# Varying a minibinder against the lipoprotein Blc

The target is the outer membrane lipoprotein Blc from Bacteroidota.

Target sequence: MDTKKLLIGGGLLLGAAALAYRQLKTIPSGVKAVRPFDVSKFLGEWYEAARFDYLFEKHVDYATAEYSLNDDGSIKVVNRGYNYKKKKQVEAVGRAVFAGDEDEARLKVSFWGPFYSGYNVIAIDDKYKYALVCGRNRHYLWILSRDKNMPDDIAKSYMEKAEQLGFDTSKLIWTTYN

Starting binder, 64 residues: MDRYELQLLKTFQHAKDYLAEPGLTREERVEAFRTFVRYLRRFRREHGPVDASEMLRQLRELIR

Modelled complex:
């Protein structure tokens, strides 16, 4: 750990850590985040309708994400799910900030310390009920829904958009709700 | 312990992505690795023992 202020005062520690680490690209080349974007309409709970099979979500089902505003204007992220092999609930709490302007849906998320990754809304409907989200590269893709049952036409439209942008939608794992 | 496993795995994935970034110097990779080790020590203090041997092996390979 950098001995400058990293051990003293949270704000200076975070600032020094951020300055000590190279800023990574937050969105894949050739992919544009939604603009205009209204984060206030995006807050609340989302079901994870589909995702790629990541190590951190391996054997996790019924995943949800909850977004709310922190007092400092950053976004609190609460990811939850059920690990069906260990038969238990899992949870992660993180913090997101805009990577650019607040009307562009390009953000970065951290769950601890200076390690951030990209979070980009690349398609969303006018009612903010369904969202296509990608990470920093084409290995990270999610489809989010306010509803447990996502309309087939919207799912197909988002898969077509993701394919046009170079994502391999054959890797998507779909959540089944009864 | 098991409740916090998701947070550990997400942090590990973000650290791995950082260490894999082209153009980082070896010193930058070593510092990122040491930062993850400090996180892991804090995690163990707060949540109990965890086997991180495979995580550490993967991160060390990215330094080389």
């Amino acid at each position: 750990m950098d001995t400058k202020k990293l051990l003293i005062g949270g704000g200076l520690l975070l600032g020094a850590a951020a300055l000590a680490y190279r800023q990574l690209k937050t969105i894949p080349s050739g992919v544009k985040a939604v603009r205009p974007f209204d984060v206030s309409k995006f807050l609340g709970e989302w079901y994870e309708a589909a995702r790629f099979d990541y190590l951190f979500e391996k054997h996790v089902d019924y995943a949800t994400a909850e977004y709310s505003l922190n007092d400092d204007g950053s976004i609190k992220v609460v990811n939850r799910g059920y690990n069906y092999k260990k038969k238990k609930q899992v949870e992660a709490v993180g913090r997101a900030v805009f990577a650019g302007d607040e009307d562009e849906a390009r953000l970065k998320v951290s769950f601890w310390g200076p390690f951030y990754s990209g979070y980009n809304v690349i398609a969303i409907d006018d009612k903010y009920k369904y969202a296509l989200v990608c990470g920093r590269n084409r290995h990270y893709l999610w489809i989010l829904s306010r509803d447990k049952n996502m309309p087939d036409d919207i799912a197909k439209s988002y898969m077509e958009k993701a394919e046009q942008l170079g994502f391999d939608t054959s890797k998507l794992i779909w959540t089944t709700y009864n | 312990m098991d409740r916090y496993e998701l947070q550990l795995l997400k942090t590990f994935q973000h650290a791995k992505d950082y260490l894999a970034e082209p153009g980082l110097t070896r010193e930058e990779r070593v510092e990122a690795f040491r930062t993850f080790v400090r996180y892991l020590r804090r995690f163990r203090r707060e949540h109990g023992p965890v086997d991180a041997s495979e995580m550490l092996r993967q991160l060390r390979e990215l330094i080389r």

Every structure and binding outcome here comes from computation, not measurement.

## 1. Positions 10, 17 and 21

What happens when the binder takes K10F, D17Q and E21L together? Predicted binding is greatly reduced, and the starting design remains the baseline. There, in the first helix, K10 hydrogen-bonds to target N79 and lies against F56, A92 and F111, while D17 hydrogen-bonds to target Y140. The binder's loop residue E21 forms a salt bridge with target R136. Removing these charges may cost important polar pairings, but the variant cannot be placed reliably on the target, so the cause stays uncertain.

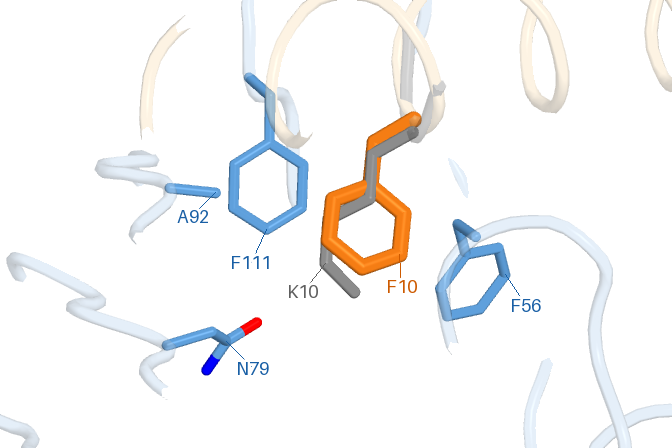
K10F near target F56, N79, A92 and F111, with the variant overlaid on the earlier pose; in close-ups the old side chain is gray, the new one orange and the target blue. Throughout, dashed lines are the polar contacts of just the one model drawn; the description keeps to bonds found in a majority of the models.

## 2. Positions 9, 12 and 28

How does the starting design respond to L9M, F12M and E28D? This variant underperforms in silico and is dropped. Binder M9 still rests on target F56, but M12 loses the faint contact F12 had with target L55. In the second helix, the shorter D28 gives up the salt bridge to target R22, and binder Y18 loses its hydrogen bond to that residue's backbone. A looser hold around R22 is one plausible cause.

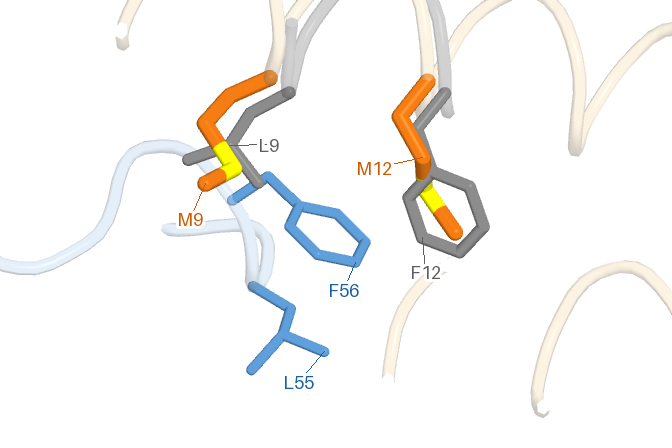
L9M and F12M beside target L55 and F56.

## 3. Position 35

What does T35E do alone? It is predicted to be tolerated, with no real gain, so the baseline stays. Binder T35 hydrogen-bonds to target Y21 and sits against W112, P114 and F115. Glutamate keeps only the P114 and F115 contacts, suggesting that the threonine's hydrogen bond is dispensable.

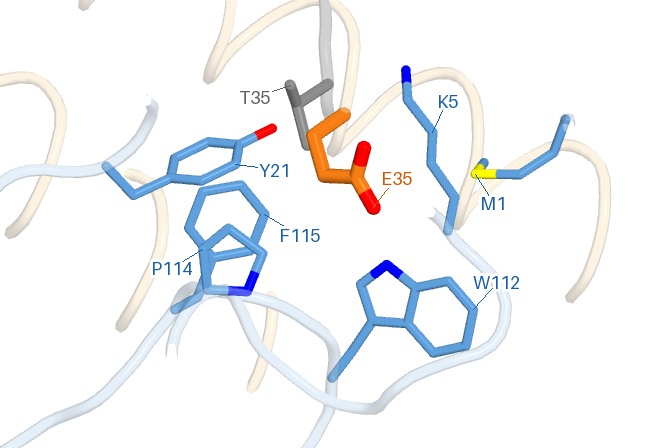
T35E with target residues including Y21, W112, P114 and F115.

## 4. Position 16

And K16H, in the first helix? It is expected to help, and the variant becomes the baseline. Neither lysine nor histidine touches the target steadily here. Elsewhere, binder E5 settles against target K86 and binder L6 leaves target F56, but these shifts do not explain the gain.

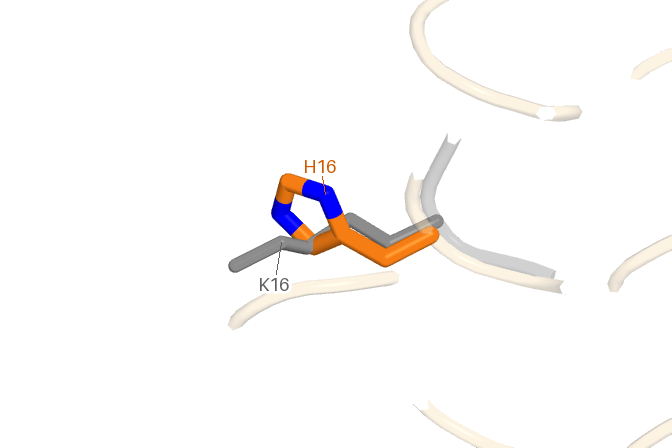
K16H, with no target residue near enough to draw.

## 5. Position 39

What comes of adding Y39W to the new baseline? Predicted binding is reduced, and tyrosine stays. Binder Y39, in the second helix, lies against target W112, and tryptophan extends that contact to G113 and P114. Touching more of the target is no guarantee of improvement. The larger ring may fit awkwardly, though the contacts do not show why.

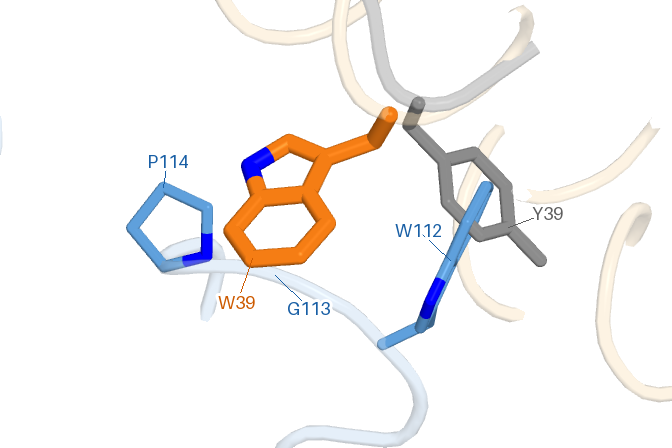
Y39W beside target W112, G113 and P114.

## 6. Positions 2, 10 and 18

How do D2E, K10I and Y18D fare together? They are predicted to be severely damaging and are discarded. Binder E2 preserves the salt bridge to target K88, while I10 keeps target F111 but trades N79 for F56. Binder Y18 had nestled against target Y21, R22 and L24 and hydrogen-bonded to the R22 backbone. Aspartate exchanges all that for a salt bridge to target R136. The missing ring, the missing lysine or both may be responsible.

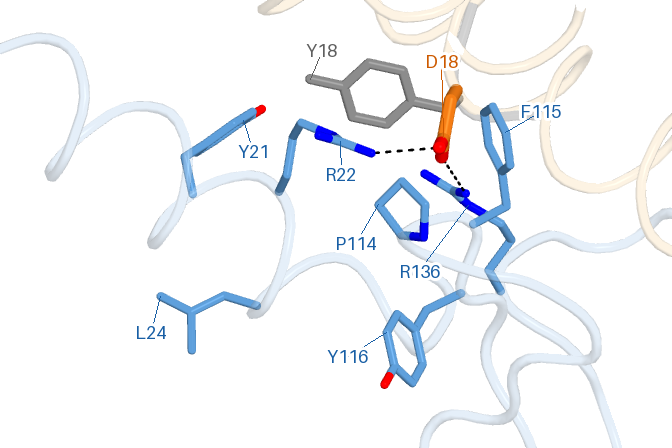
Y18D among target residues including Y21, R22, L24 and R136.

## 7. Positions 14, 39 and 42

What about H14F, Y39F and R42E? The trio outperforms the baseline in silico and is carried forward. Binder F14 occupies the same site as the histidine, among target F111, F115, Y116 and S117, where a nonpolar ring plausibly suits the aromatic surroundings. Binder F39 keeps its contact with target W112 without a hydroxyl. Binder R42 only grazed W112, whereas E42 rests against it and forms a hydrogen bond. No single change can claim the credit.

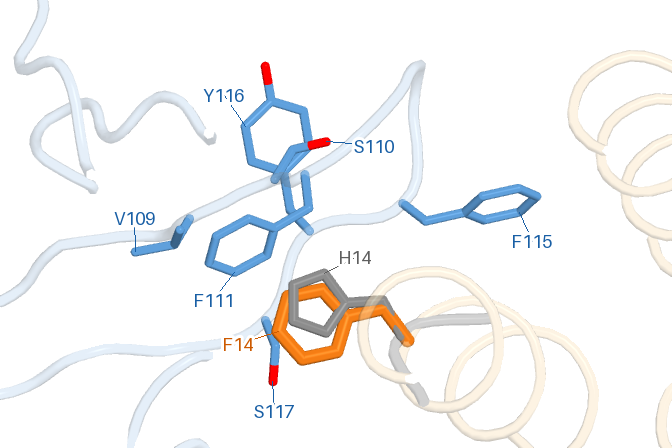
H14F amid target V109, S110, F111, F115, Y116 and S117.

## 8. Positions 5 and 38

Do E5Y and R38Q shift the prediction? Predicted binding is essentially unchanged, and neither is kept. The binder's Y5 loses the salt bridge that glutamate made with target K86, while Q38 sits more closely against target W112 than arginine did. Either both effects are small or they offset each other.

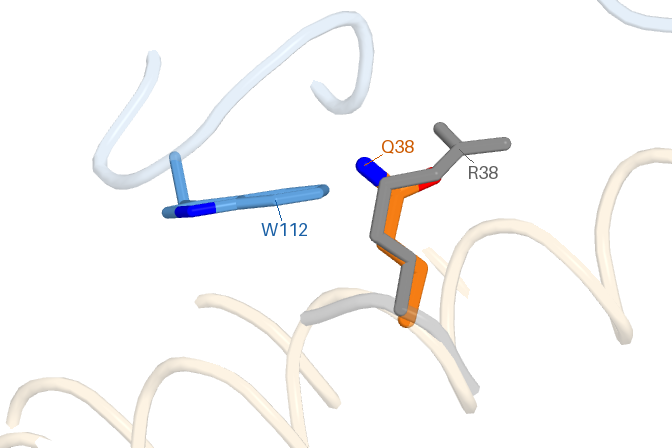
R38Q next to target W112.

## 9. Position 2

What follows from D2A, near the binder's N-terminus? The variant performs about as well as the baseline in silico and is not adopted. Alanine still touches target K88 but cannot form the aspartate's salt bridge with target K86. That pairing seems to contribute little, as is common for charges exposed to water.

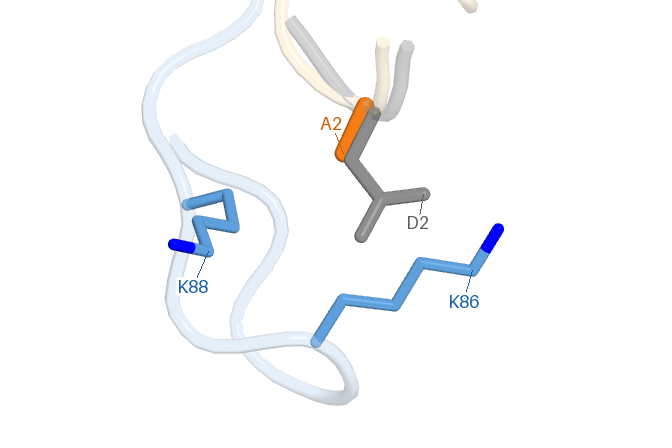
D2A near target K86 and K88.

## 10. Positions 3, 9 and 18

Where do R3K, L9Q and Y18M lead? Together they are expected to hurt, so the baseline holds. The binder shifts on the target, and K3 keeps a backbone hydrogen bond to target E91 but lacks the salt bridge. Polar Q9 leaves target F56 for K58. Binder M18 touches target L19 and F115, abandoning the tyrosine's place by Y21, R22 and L24. Both variants that replace Y18 have fared worse, though each carries other changes.

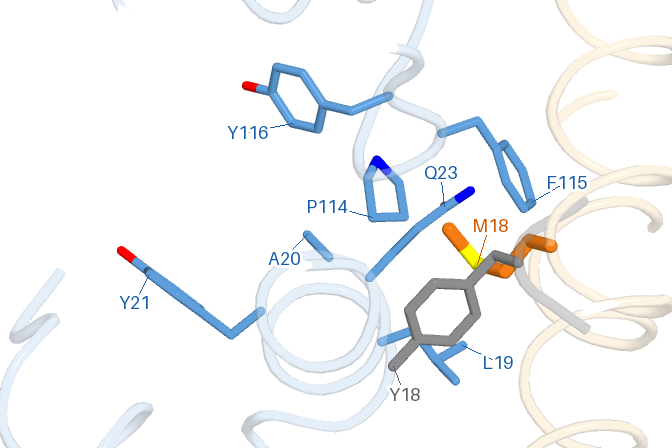
Y18M with target residues including L19, Y21 and F115.

## 11. Position 3

What does R3K do by itself? Predicted binding stays about level, and arginine is retained. The binder's lysine again loses the salt bridge to target E91, but lies against that residue and keeps the backbone hydrogen bond. This points to L9Q, Y18M or the combination as the source of the previous decline.

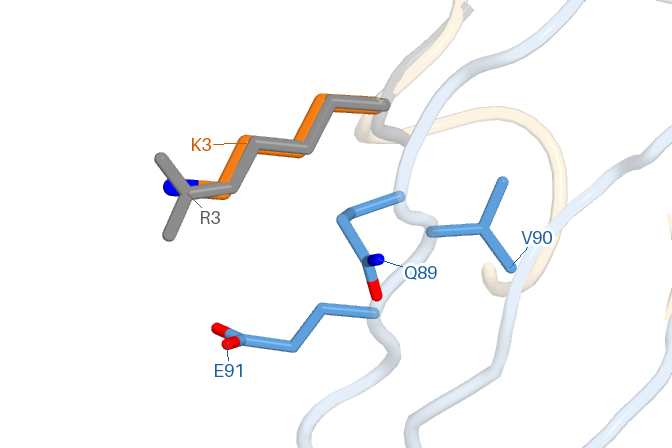
R3K alongside target Q89, V90 and E91.

## 12. Positions 11 and 23

What is the effect of T11V with G23S? The pair is predicted to be advantageous and enters the baseline. Binder T11 only brushed the target's aromatic loop, whereas valine, similar in shape but nonpolar, sits against F111 and W112. In the binder's own loop, S23 keeps glycine's backbone hydrogen bond to target R22 and adds one through its side chain. Binder F12 and H16 also now reach target F56 and L55, respectively. Either change could drive the gain.

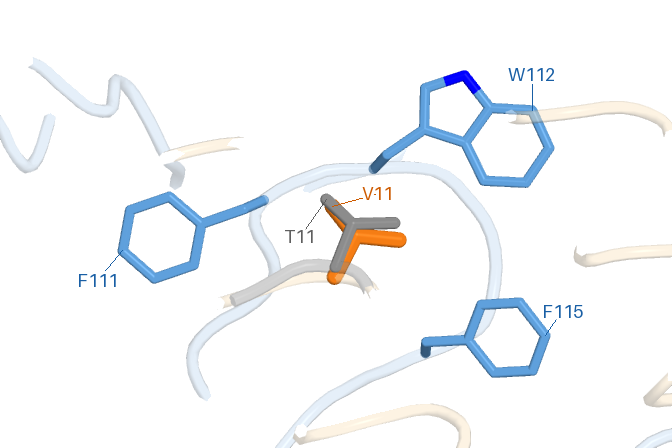
T11V facing target F111, W112 and F115.

## 13. Positions 3 and 11

How does this baseline take R3E and V11S? Predicted binding is sharply reduced, and both are rejected. Binder E3 loses the salt bridge and the backbone hydrogen bond to target E91, plausibly because like charges repel. Small, polar S11 hardly reaches target F111 and W112. That fits a preference for a nonpolar residue at 11, although the two effects cannot be separated.

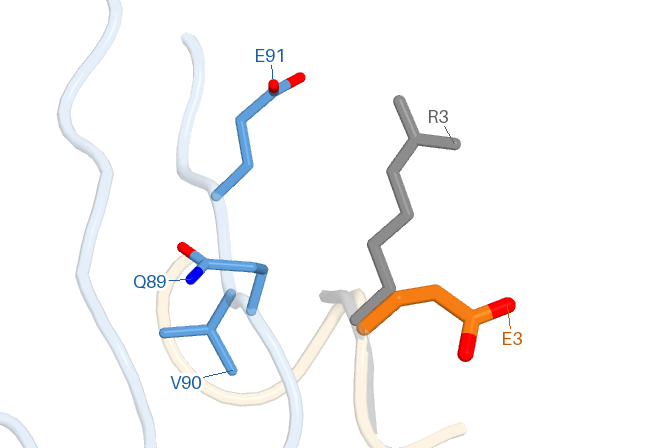
R3E by target Q89, V90 and E91.

## 14. Positions 7, 28 and 39

What should we expect from Q7L, E28D and F39L? They are expected to hurt badly, leaving the baseline in place. Binder Q7 hydrogen-bonds to the backbone of target V93 and F111, which a leucine side chain cannot do. Binder E28 pairs with target R22, and binder F39 leans on target W112. The variant has no dependable pose, so we cannot tell which of these contacts matters most.

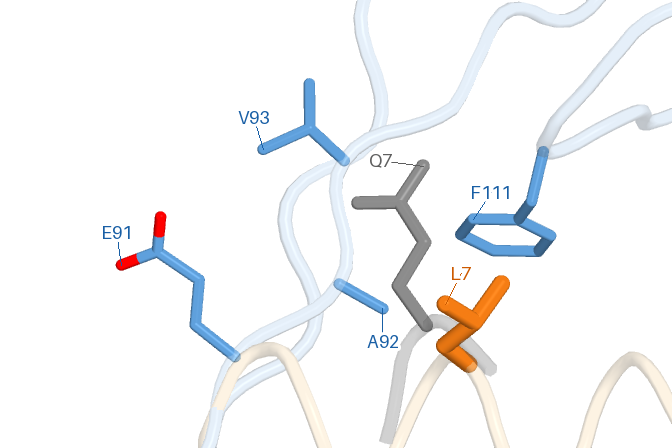
Q7L near target E91, A92, V93 and F111, with the variant overlaid on the earlier pose.

## 15. Position 15

What happens with A15W alone? The variant underperforms by a wide margin in silico, and alanine stays. Both side chains touch target F115, but with tryptophan the binder moves: its V11 loses target W112, and its F14 loses target V109 and F111. The large ring probably lacks room and pries its neighbours away.

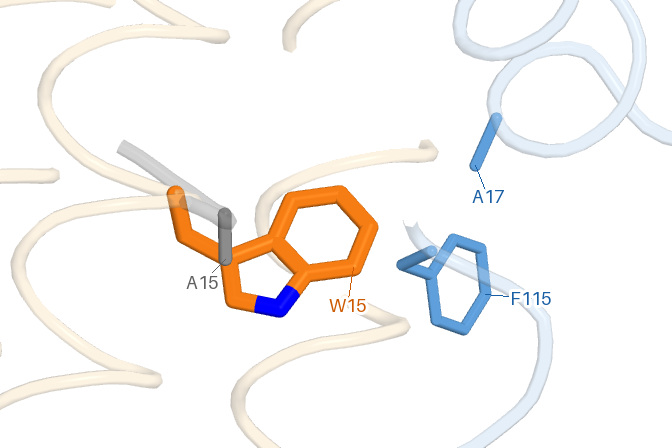
A15W beside target A17 and F115.

## 16. Positions 3, 17 and 36

And R3V, D17A and F36L together? They are predicted to be highly damaging and are not kept. Binder V3 retains the backbone hydrogen bond to target E91 without the salt bridge, and L36 still touches target F115. Binder A17 loses the aspartate's packing on target R136 and Y140 and its hydrogen bond to Y140, leaving a backbone hydrogen bond to R136. Since R3K shed the salt bridge at little predicted cost, D17A is a reasonable suspect, but it is never tested alone.

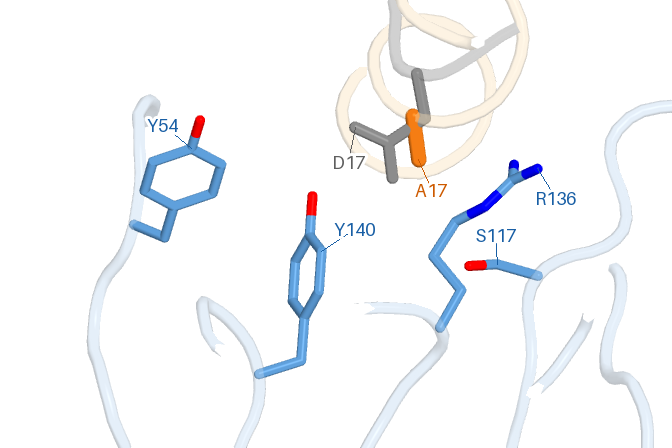
D17A with target Y54, S117, R136 and Y140.

## What the predictions favor for Blc

The best design is variant 12, which carries T11V, H14F, K16H, G23S, Y39F and R42E. Its predicted binding is greatly improved over the start, and its interface is modelled with confidence.

Final sequence: MDRYELQLLKVFQFAHDYLAEPSLTREERVEAFRTFVRFLREFRREHGPVDASEMLRQLRELIR

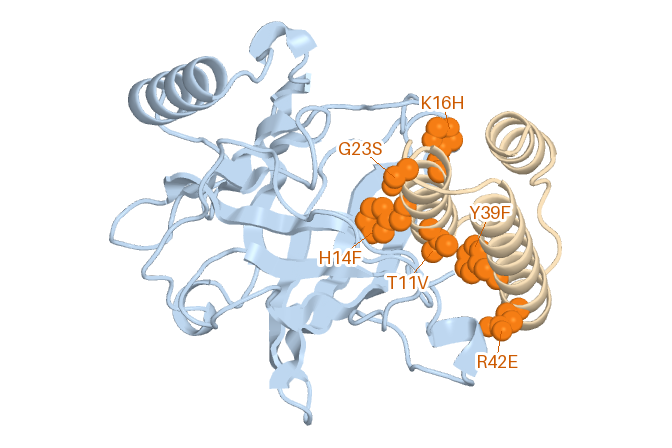
The final complex, with the target pale blue, the binder pale orange and side chains that differ from the start as orange spheres.

Against the target's aromatic stretch of F111, W112, F115 and Y116, the predictions favor well-fitted nonpolar side chains: binder V11, F14 and F39, with a small residue at 15. Binder E42 adds a hydrogen bond to target W112, and binder H16 is favored for reasons that remain unclear.

Around that patch, they favor keeping binder Q7 against the target's backbone, K10 at target N79, D17 at target Y140 and L9 on target F56. Near target R22, they favor an aromatic Y18, a hydrogen-bonding S23 and the reach of E28. These preferences, like those for V11, F14, F39 and E42, come from grouped changes and are tentative.

Binder positions 2, 5, 35 and 38 look more forgiving, and position 3 accepts arginine or lysine. The predictions argue against tryptophan at 15 or 39 and, less directly, against an acid facing target E91 or a small polar residue at 11.